# Side-chain swaps in a minibinder against an SRPBCC family protein

A phenylalanine, the last of three in a short hydrophobic loop, marks the site examined here on an SRPBCC family protein from the Acinetobacter calcoaceticus/baumannii complex. The site also takes in an arginine-bearing strand and a helix of mixed nonpolar and basic residues.

Target sequence: MVTIEHAFLIPAEIDKVFKYLANPGNDASWQLSCKHSELLDTTPRVGSKYELNLSFASRELAFKGEITHLVPNELYAFQVLEGPFYYKGTYRFKQHPEGTWIEWLFEAEPGGFFGVFPNALLKKMVLAQFKKDLANLQALAQKGGTYEAVSTQTQEIEEPSVEVKNHCRR

Starting 77-residue helical minibinder: MSEEDFENEEDKEDYREVEKMLDRGRKYKDPETDEAIQILIDVYKENGLEYDGGDPYSEEGREQLMELLVKLLKQMQ

Modelled complex:
Amino acid sequence: MVTIEHAFLIPAEIDKVFKYLANPGNDASWQLSCKHSELLDTTPRVGSKYELNLSFASRELAFKGEITHLVPNELYAFQVLEGPFYYKGTYRFKQHPEGTWIEWLFEAEPGGFFGVFPNALLKKMVLAQFKKDLANLQALAQKGGTYEAVSTQTQEIEEPSVEVKNHCRR
Amino acid sequence: MSEEDFENEEDKEDYREVEKMLDRGRKYKDPETDEAIQILIDVYKENGLEYDGGDPYSEEGREQLMELLVKLLKQMQ
């Protein structure tokens, strides 16, 4: 089991941050490594299925997963049901004077050739990719965009305004 | 290049673990290790680090893989 943790600030209201992040259908809109994401439900709820296509080391990795925990403005967690390896992830949300404080936990069981790969290096590579994705999300929040809950419809997502406050990063 | 480039113990350990992976691959020639080495090469490319050392188990290939690893670890700080 490879375990990775990272804590960070999103300069936006917790209600909006939670609704956006706690929907795996939105992953492709902020994760640079995610080529496709789809929620297989009308709205996110515990037991909702999703599909993701992630890019890593010039390889496209297809995953099907489910939401395991969804507590408004507190907890969003998910796990793989089908894919090249098992993982689960957790986002814990906390109010912060300058926005939303998030504690991210990622746990994976590397299998096959990933299991031969040095675990500490694999952790560094996964965290580095997540930080790139995170920087993109933080930039979206800074541009005054707002986060909306993604419906099951494939309509375009409009980018409403976001209240942004200054903060020293990390 | 190896000793001066490692300011923390985690990077030194990563360097040693990749050496062990290369040694296991050369000795056992298992497909999983071959693919792990190819993944490493592809990660190098994604980070602007070109591998052109040929056979990764040759002396030249091994030296380049380890040299690029040092550069990669520095980029990830």
């Amino acid at each position: 089991m490879v375990t990775i943790e990272h804590a960070f600030l999103i300069p936006a209201e917790i209600d909006k941050v939670f609704k956006y992040l706690a929907n795996p259908g939105n992953d492709a809109s902020w994760q640079l490594s995610c080529k496709h994401s789809e929620l297989l439900d009308t709205t996110p709820r515990v037991g909702s299925k999703y599909e993701l296509n992630l890019s890593f080391a010039s390889r496209e990795l297809a995953f099907k997963g489910e939401i395991t925990h969804l507590v408004p403005n507190e907890l969003y967690a998910f796990q793989v049901l089908e894919g090249p390896f098992y993982y689960k992830g957790t986002y814990r949300f906390k109010q912060h004077p300058e926005g939303t404080w998030i504690e991210w936990l990622f746990e994976a069981e590397p299998g096959g050739f990933f299991g031969v790969f040095p675990n500490a290096l694999l952790k560094k590579m996964v965290l580095a990719q997540f930080k790139k994705d995170l920087a993109n999300l933080q930039a979206l929040a800074q541009k005054g965009g707002t986060y909306e809950a993604v419906s099951t419809q494939t309509q375009e997502i409009e980018e409403p305004s976001v209240e942004v406050k200054n903060h020293c990063r990390r | 290049m190896s000793e001066e480039d490692f300011e923390n113990e985690e990077d030194k350990e990563d360097y040693r673990e990749v050496e062990k992976m290369l040694d296991r691959g050369r000795k056992y020639k298992d497909p999983e290790t071959d693919e792990a080495i190819q993944i490493l090469i592809d990660v190098y490319k994604e980070n602007g680090l070109e591998y052109d050392g040929g056979d990764p188990y040759s002396e030249e290939g091994r030296e380049q893989l380890m040299e690029l690893l040092v550069k990669l670890l520095k980029q990830m700080q």

All structures and binding outcomes described here were computed, and none came from an assay. Each candidate was made from the running best, initially the starting design, and compared with it.

## V18F+T33L+D42E

Binder Val18 lay at the fringe of target Pro118 and Leu121, and Thr33 grazed target Val116. Binder Asp42 rested against target Ala57 and Ser58 and formed a salt bridge with Arg59. With all three swapped, the modelled interaction got weaker. Glu42 hydrogen-bonded to Ser58 but lacked the salt bridge, a plausible cost that could not be separated from the other swaps.

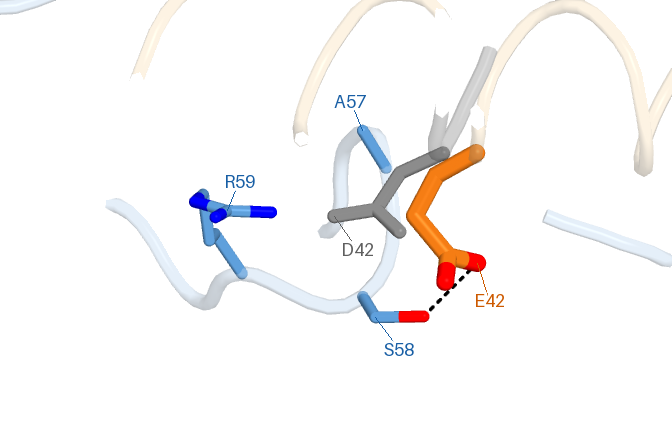
D42E beside target Ala57, Ser58 and Arg59, with the old side chain gray, the new one orange and target residues blue. In every panel, a dashed line is a polar contact in that particular model; the discussion ignores those that don't recur across predictions.

## E17P+E32N+Q38H

Binder Glu17 contacted target Pro118, Glu32 brushed target Phe113 and Val116, and Gln38 just reached target Arg59. The candidate ranked worse. Pro17 and His38 kept similar contacts and Asn32 settled against Phe113, but binder Glu46 lost its hold on target Ala57. Proline may have strained the first helix, although its effect was not isolated.

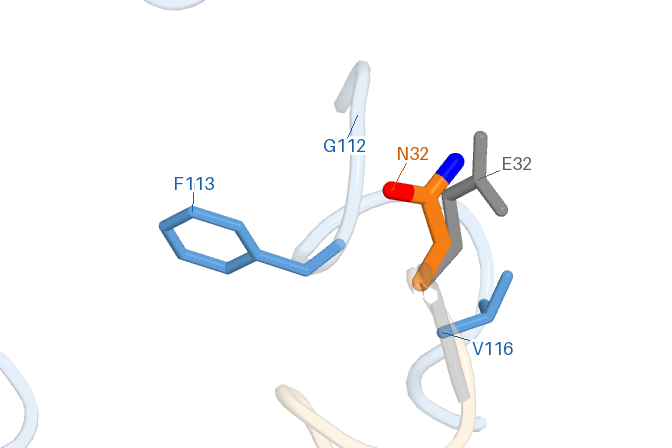
E32N with target Gly112, Phe113 and Val116.

## D14F

Binder Asp14 sat against Ala120, Leu121 and Lys124 of the target helix, hydrogen-bonding to the Leu121 backbone and pairing with the lysine's charge. Phenylalanine was predicted to impair binding severely. The binder could no longer be placed reliably, perhaps because the ring was too bulky for this spot.

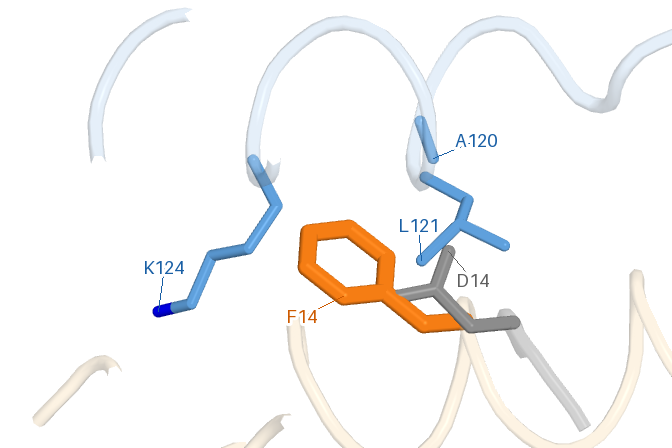
D14F with target Ala120, Leu121 and Lys124.

## L40R

Leu40, on the binder's second helix, leaned on target Phe117. The arginine candidate ranked far worse and yielded no dependable model of the complex. A charged group was probably poorly accommodated beside the hydrophobic loop.

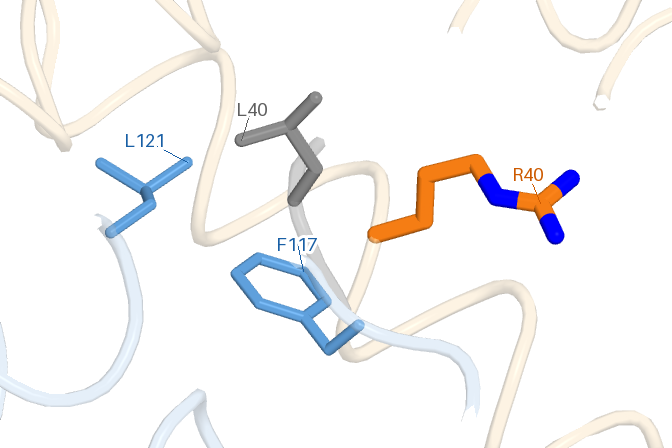
L40R laid onto the earlier design's pose, with target Phe117 and Leu121.

## L40E

Glutamate next replaced the same leucine beside target Phe117, and the modelled interaction weakened. Glu40 only skimmed the ring, and binder Ile39 lost contact with target Phe113. Since charges of both signs did poorly, the position appeared to need a nonpolar side chain.

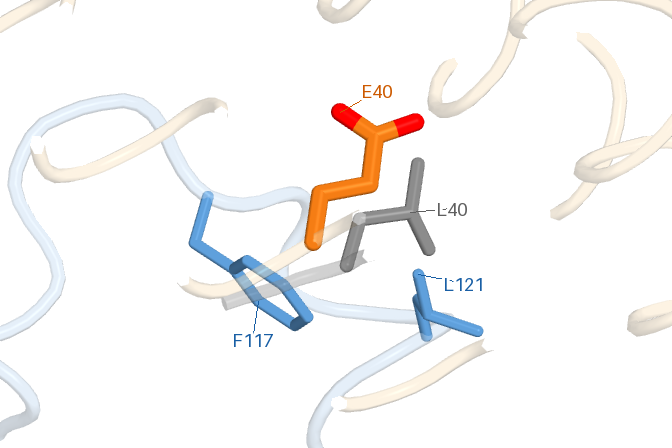
L40E with target Phe117 and Leu121.

## I39D

Binder Ile39 spanned the target's strand and loop, touching Arg59, Phe113 and Phe117. Aspartate was predicted to impair binding. It retained Phe117 and formed a salt bridge with Arg59, but binder Glu35 lost its own bridge to that arginine. The swap seemingly traded one ion pair for another while bringing charge close to the aromatic rings.

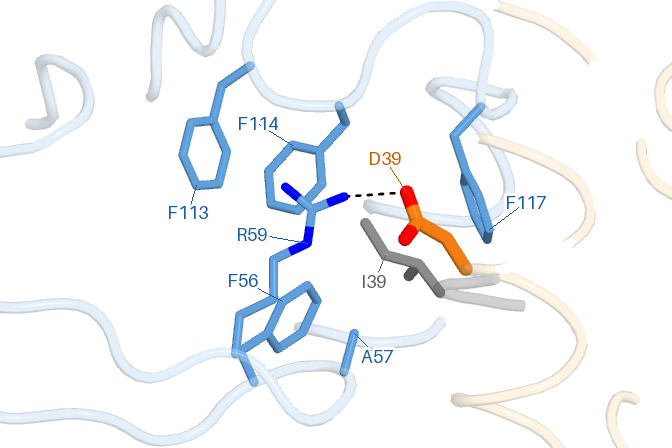
I39D among target residues including Arg59, Phe113 and Phe117.

## E35V

Binder Glu35 paired with target Arg59 and lay against Phe113. With valine there, the candidate ranked better and became the running best. Val35 met target Phe114, and binder Glu32 gained contact with target Gly115. Nonpolar contact with the loop was apparently worth more here than the salt bridge.

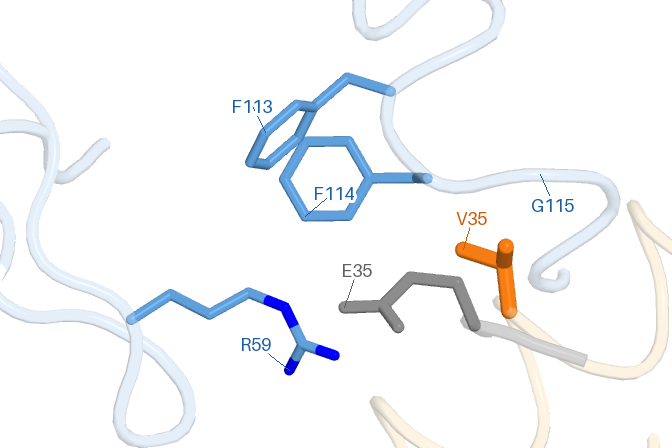
E35V with target Arg59, Phe113, Phe114 and Gly115.

## D42Y

In the new running best, binder Asp42 touched target Ala57 and bridged to Arg59. Tyrosine made the modelled interaction much weaker. Its ring reached target Phe56 as well as Ala57, but this probably could not repay the loss of the salt bridge and of binder Glu46's hydrogen bond to the Ala57 backbone.

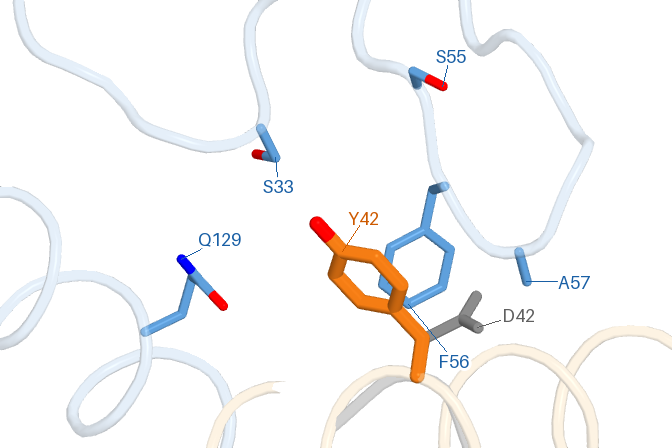
D42Y, with the old binder laid onto the new pose, near target Ser55, Phe56 and Ala57.

## Q38M

Binder Gln38 made only glancing contact with target Arg59. The methionine candidate ranked about the same and was not carried forward. Met38 found no lasting partner, suggesting a peripheral position, although binder Glu32 gained a backbone hydrogen bond with target Val116.

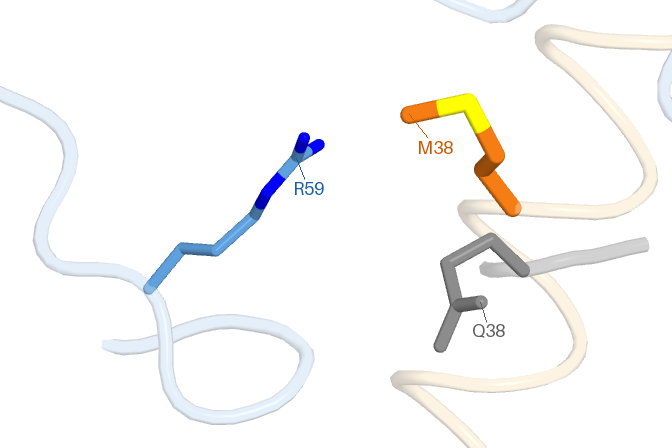
Q38M with target Arg59.

## D42F

Phenylalanine was substituted for binder Asp42, the partner of target Ala57 and Arg59. This candidate ranked far worse. Like tyrosine, the ring lay against target Phe56 and Ala57, while binder Met76 parted from target Met125. Every replacement at position 42 had broken the Arg59 salt bridge, suggesting that both the charge and the short reach of aspartate mattered.

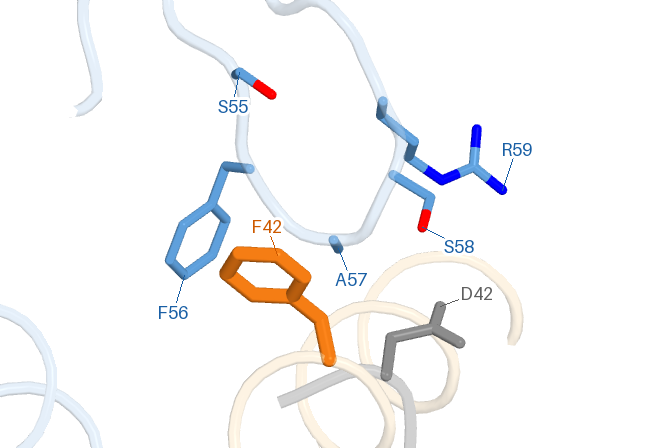
D42F with target Ser55 through Arg59.

## V18A+A36V+M66K

Binder Val18 lightly touched target Pro118 and Leu121, Ala36 nestled against target Val116 and Phe117, and Met66 had no persistent target contact. Together the swaps were predicted to impair binding greatly, and no trustworthy binding arrangement emerged. Valine may have crowded the loop, or the other swaps may have disturbed the binder's fold, but no contacts were available to decide.

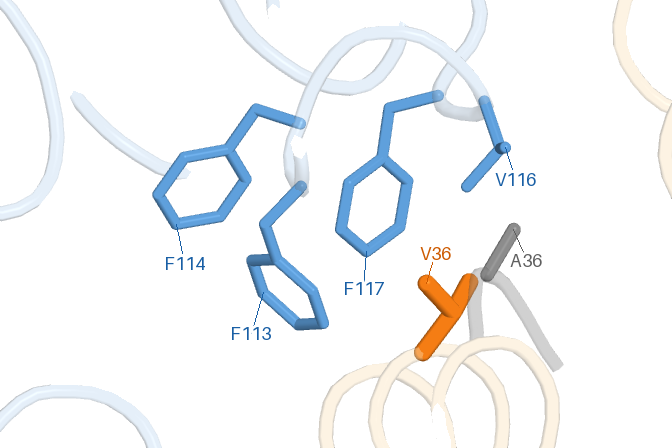
A36V with target Phe113, Phe114, Val116 and Phe117.

## I39T

Binder Ile39 now contacted target Phe114 and Phe117. With threonine the modelled interaction got stronger, and the swap joined E35V in the running best. Thr39 kept both aromatic contacts and hydrogen-bonded to target Arg59, while binder Glu32 made a backbone hydrogen bond with target Val116. Unlike aspartate, threonine probably suited both surfaces, offering a methyl group to the rings and an uncharged hydroxyl to the arginine.

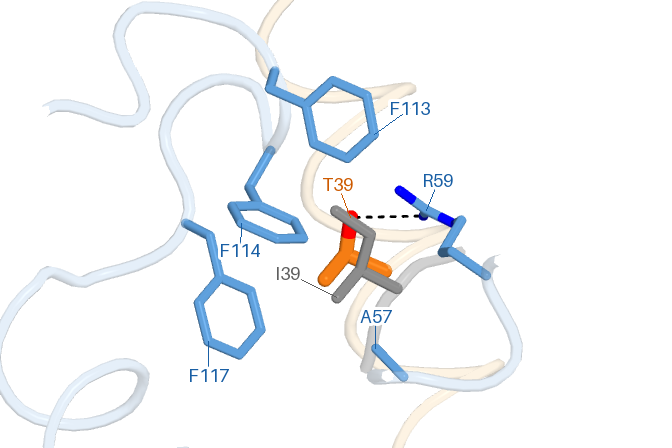
I39T among target residues including Arg59, Phe114 and Phe117.

## A36S

Binder Ala36, set against target Val116 and Phe117, became serine. The candidate ranked worse, even though Ser36 kept those contacts and added hydrogen bonds to the target backbone at Phe114, Val116 and Phe117. The contacts did not explain the result, though stripping water from the hydroxyl may have been costly.

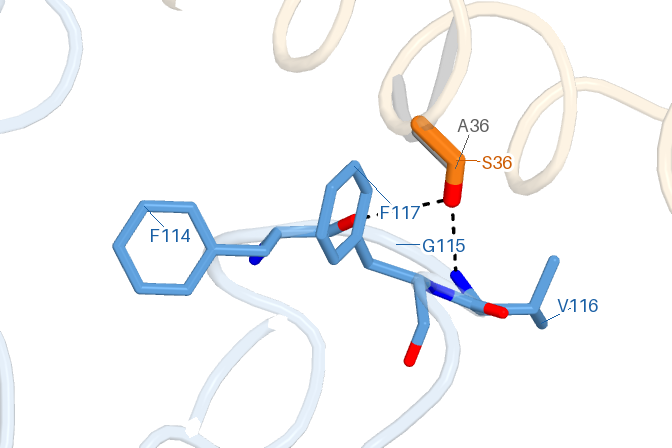
A36S with target Phe114 through Phe117.

## V35S

Binder Val35 covered target Phe114 and Gly115. Serine left the modelled interaction far weaker. It gave up both contacts and only grazed target Arg59, which also lost its salt bridge with binder Asp42. The result suggested that valine's earlier benefit came from its nonpolar surface, beyond simply removing a charge.

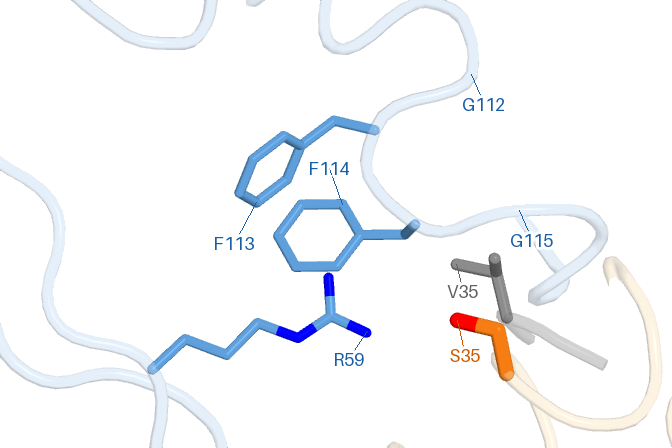
V35S with target Arg59 and Gly112 through Gly115.

## E32Q

Binder Glu32 shared a backbone-to-backbone hydrogen bond with target Val116. Glutamine was predicted to impair binding sharply. Gln32 instead touched target Gly112 and bonded to the Phe113 backbone, while binder Val35 shifted from Phe114 and Gly115 to Phe113. This modest chemical change appeared to alter how the loop sat on the second helix.

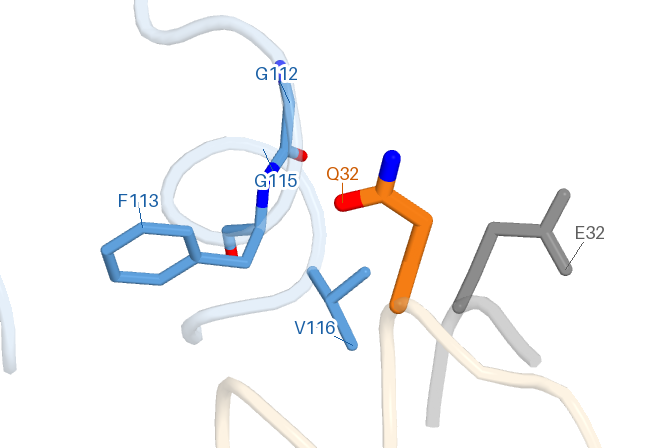
E32Q with target Gly112, Phe113, Gly115 and Val116.

## D14I+E17D+V43A

Binder Asp14 formed a salt bridge with target Lys124, Glu17 touched target Pro118, and Val43 contacted target Ala57 and Met125. The candidate ranked better, and all three swaps were kept. Ile14 lay across target Ala120, Leu121 and Lys124, while binder Glu10 picked up a salt bridge to the lysine. Asp17 retained Pro118, and Ala43 retained only Met125. Isoleucine may have fitted where phenylalanine could not, but no single swap could be credited.

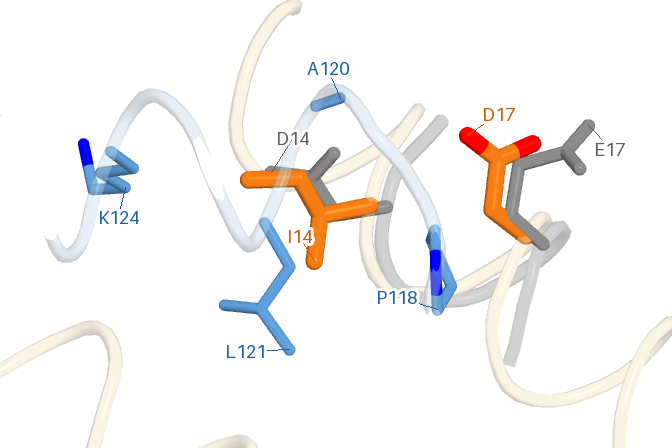
D14I and E17D with target Pro118, Ala120, Leu121 and Lys124.

## D14I+E17D+E35V+I39T+V43A

The best design overall combined these five swaps. It ranked far better than the start, and its interface was predicted with confidence.

Final sequence: MSEEDFENEEDKEIYRDVEKMLDRGRKYKDPETDVAIQTLIDAYKENGLEYDGGDPYSEEGREQLMELLVKLLKQMQ

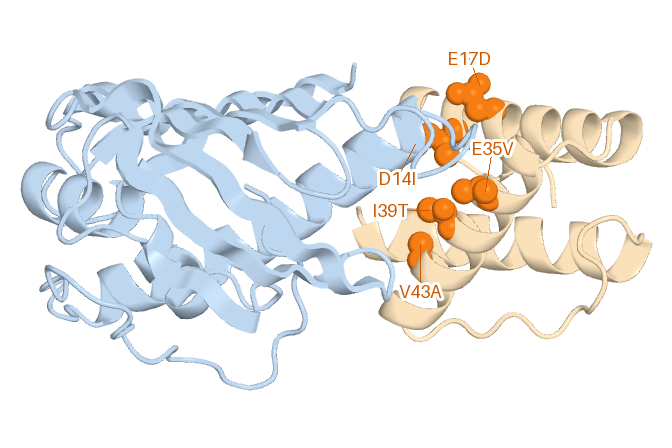
The final complex, with the target pale blue, the binder pale orange and side chains that differ from the start as orange spheres.

The predictions favored a compact, largely nonpolar face on the binder's second helix against the target loop from Phe114 to Phe117: valine at 35, alanine at 36 and leucine at 40, with Glu32 holding the loop's backbone. Toward the target strand they favored polar groups, with binder Thr39 and Asp42 engaging Arg59, and binder Glu46 bonding to the backbone of Ala57 and Ser58. Along the target helix, the preferred design placed nonpolar Ile14, Ala43, Leu69, Leu73 and Met76, while its Glu10 and Asp11 paired with target Lys124.

The predictions disfavored charge at binder position 40, aspartate at 39, aromatic rings at 14 or 42, serine at 35 or 36, and glutamine at 32. Added hydrogen bonds or bulk did not by themselves improve predicted binding, which generally fared best when nonpolar contact with the loop and the salt bridge from binder Asp42 to target Arg59 were kept together.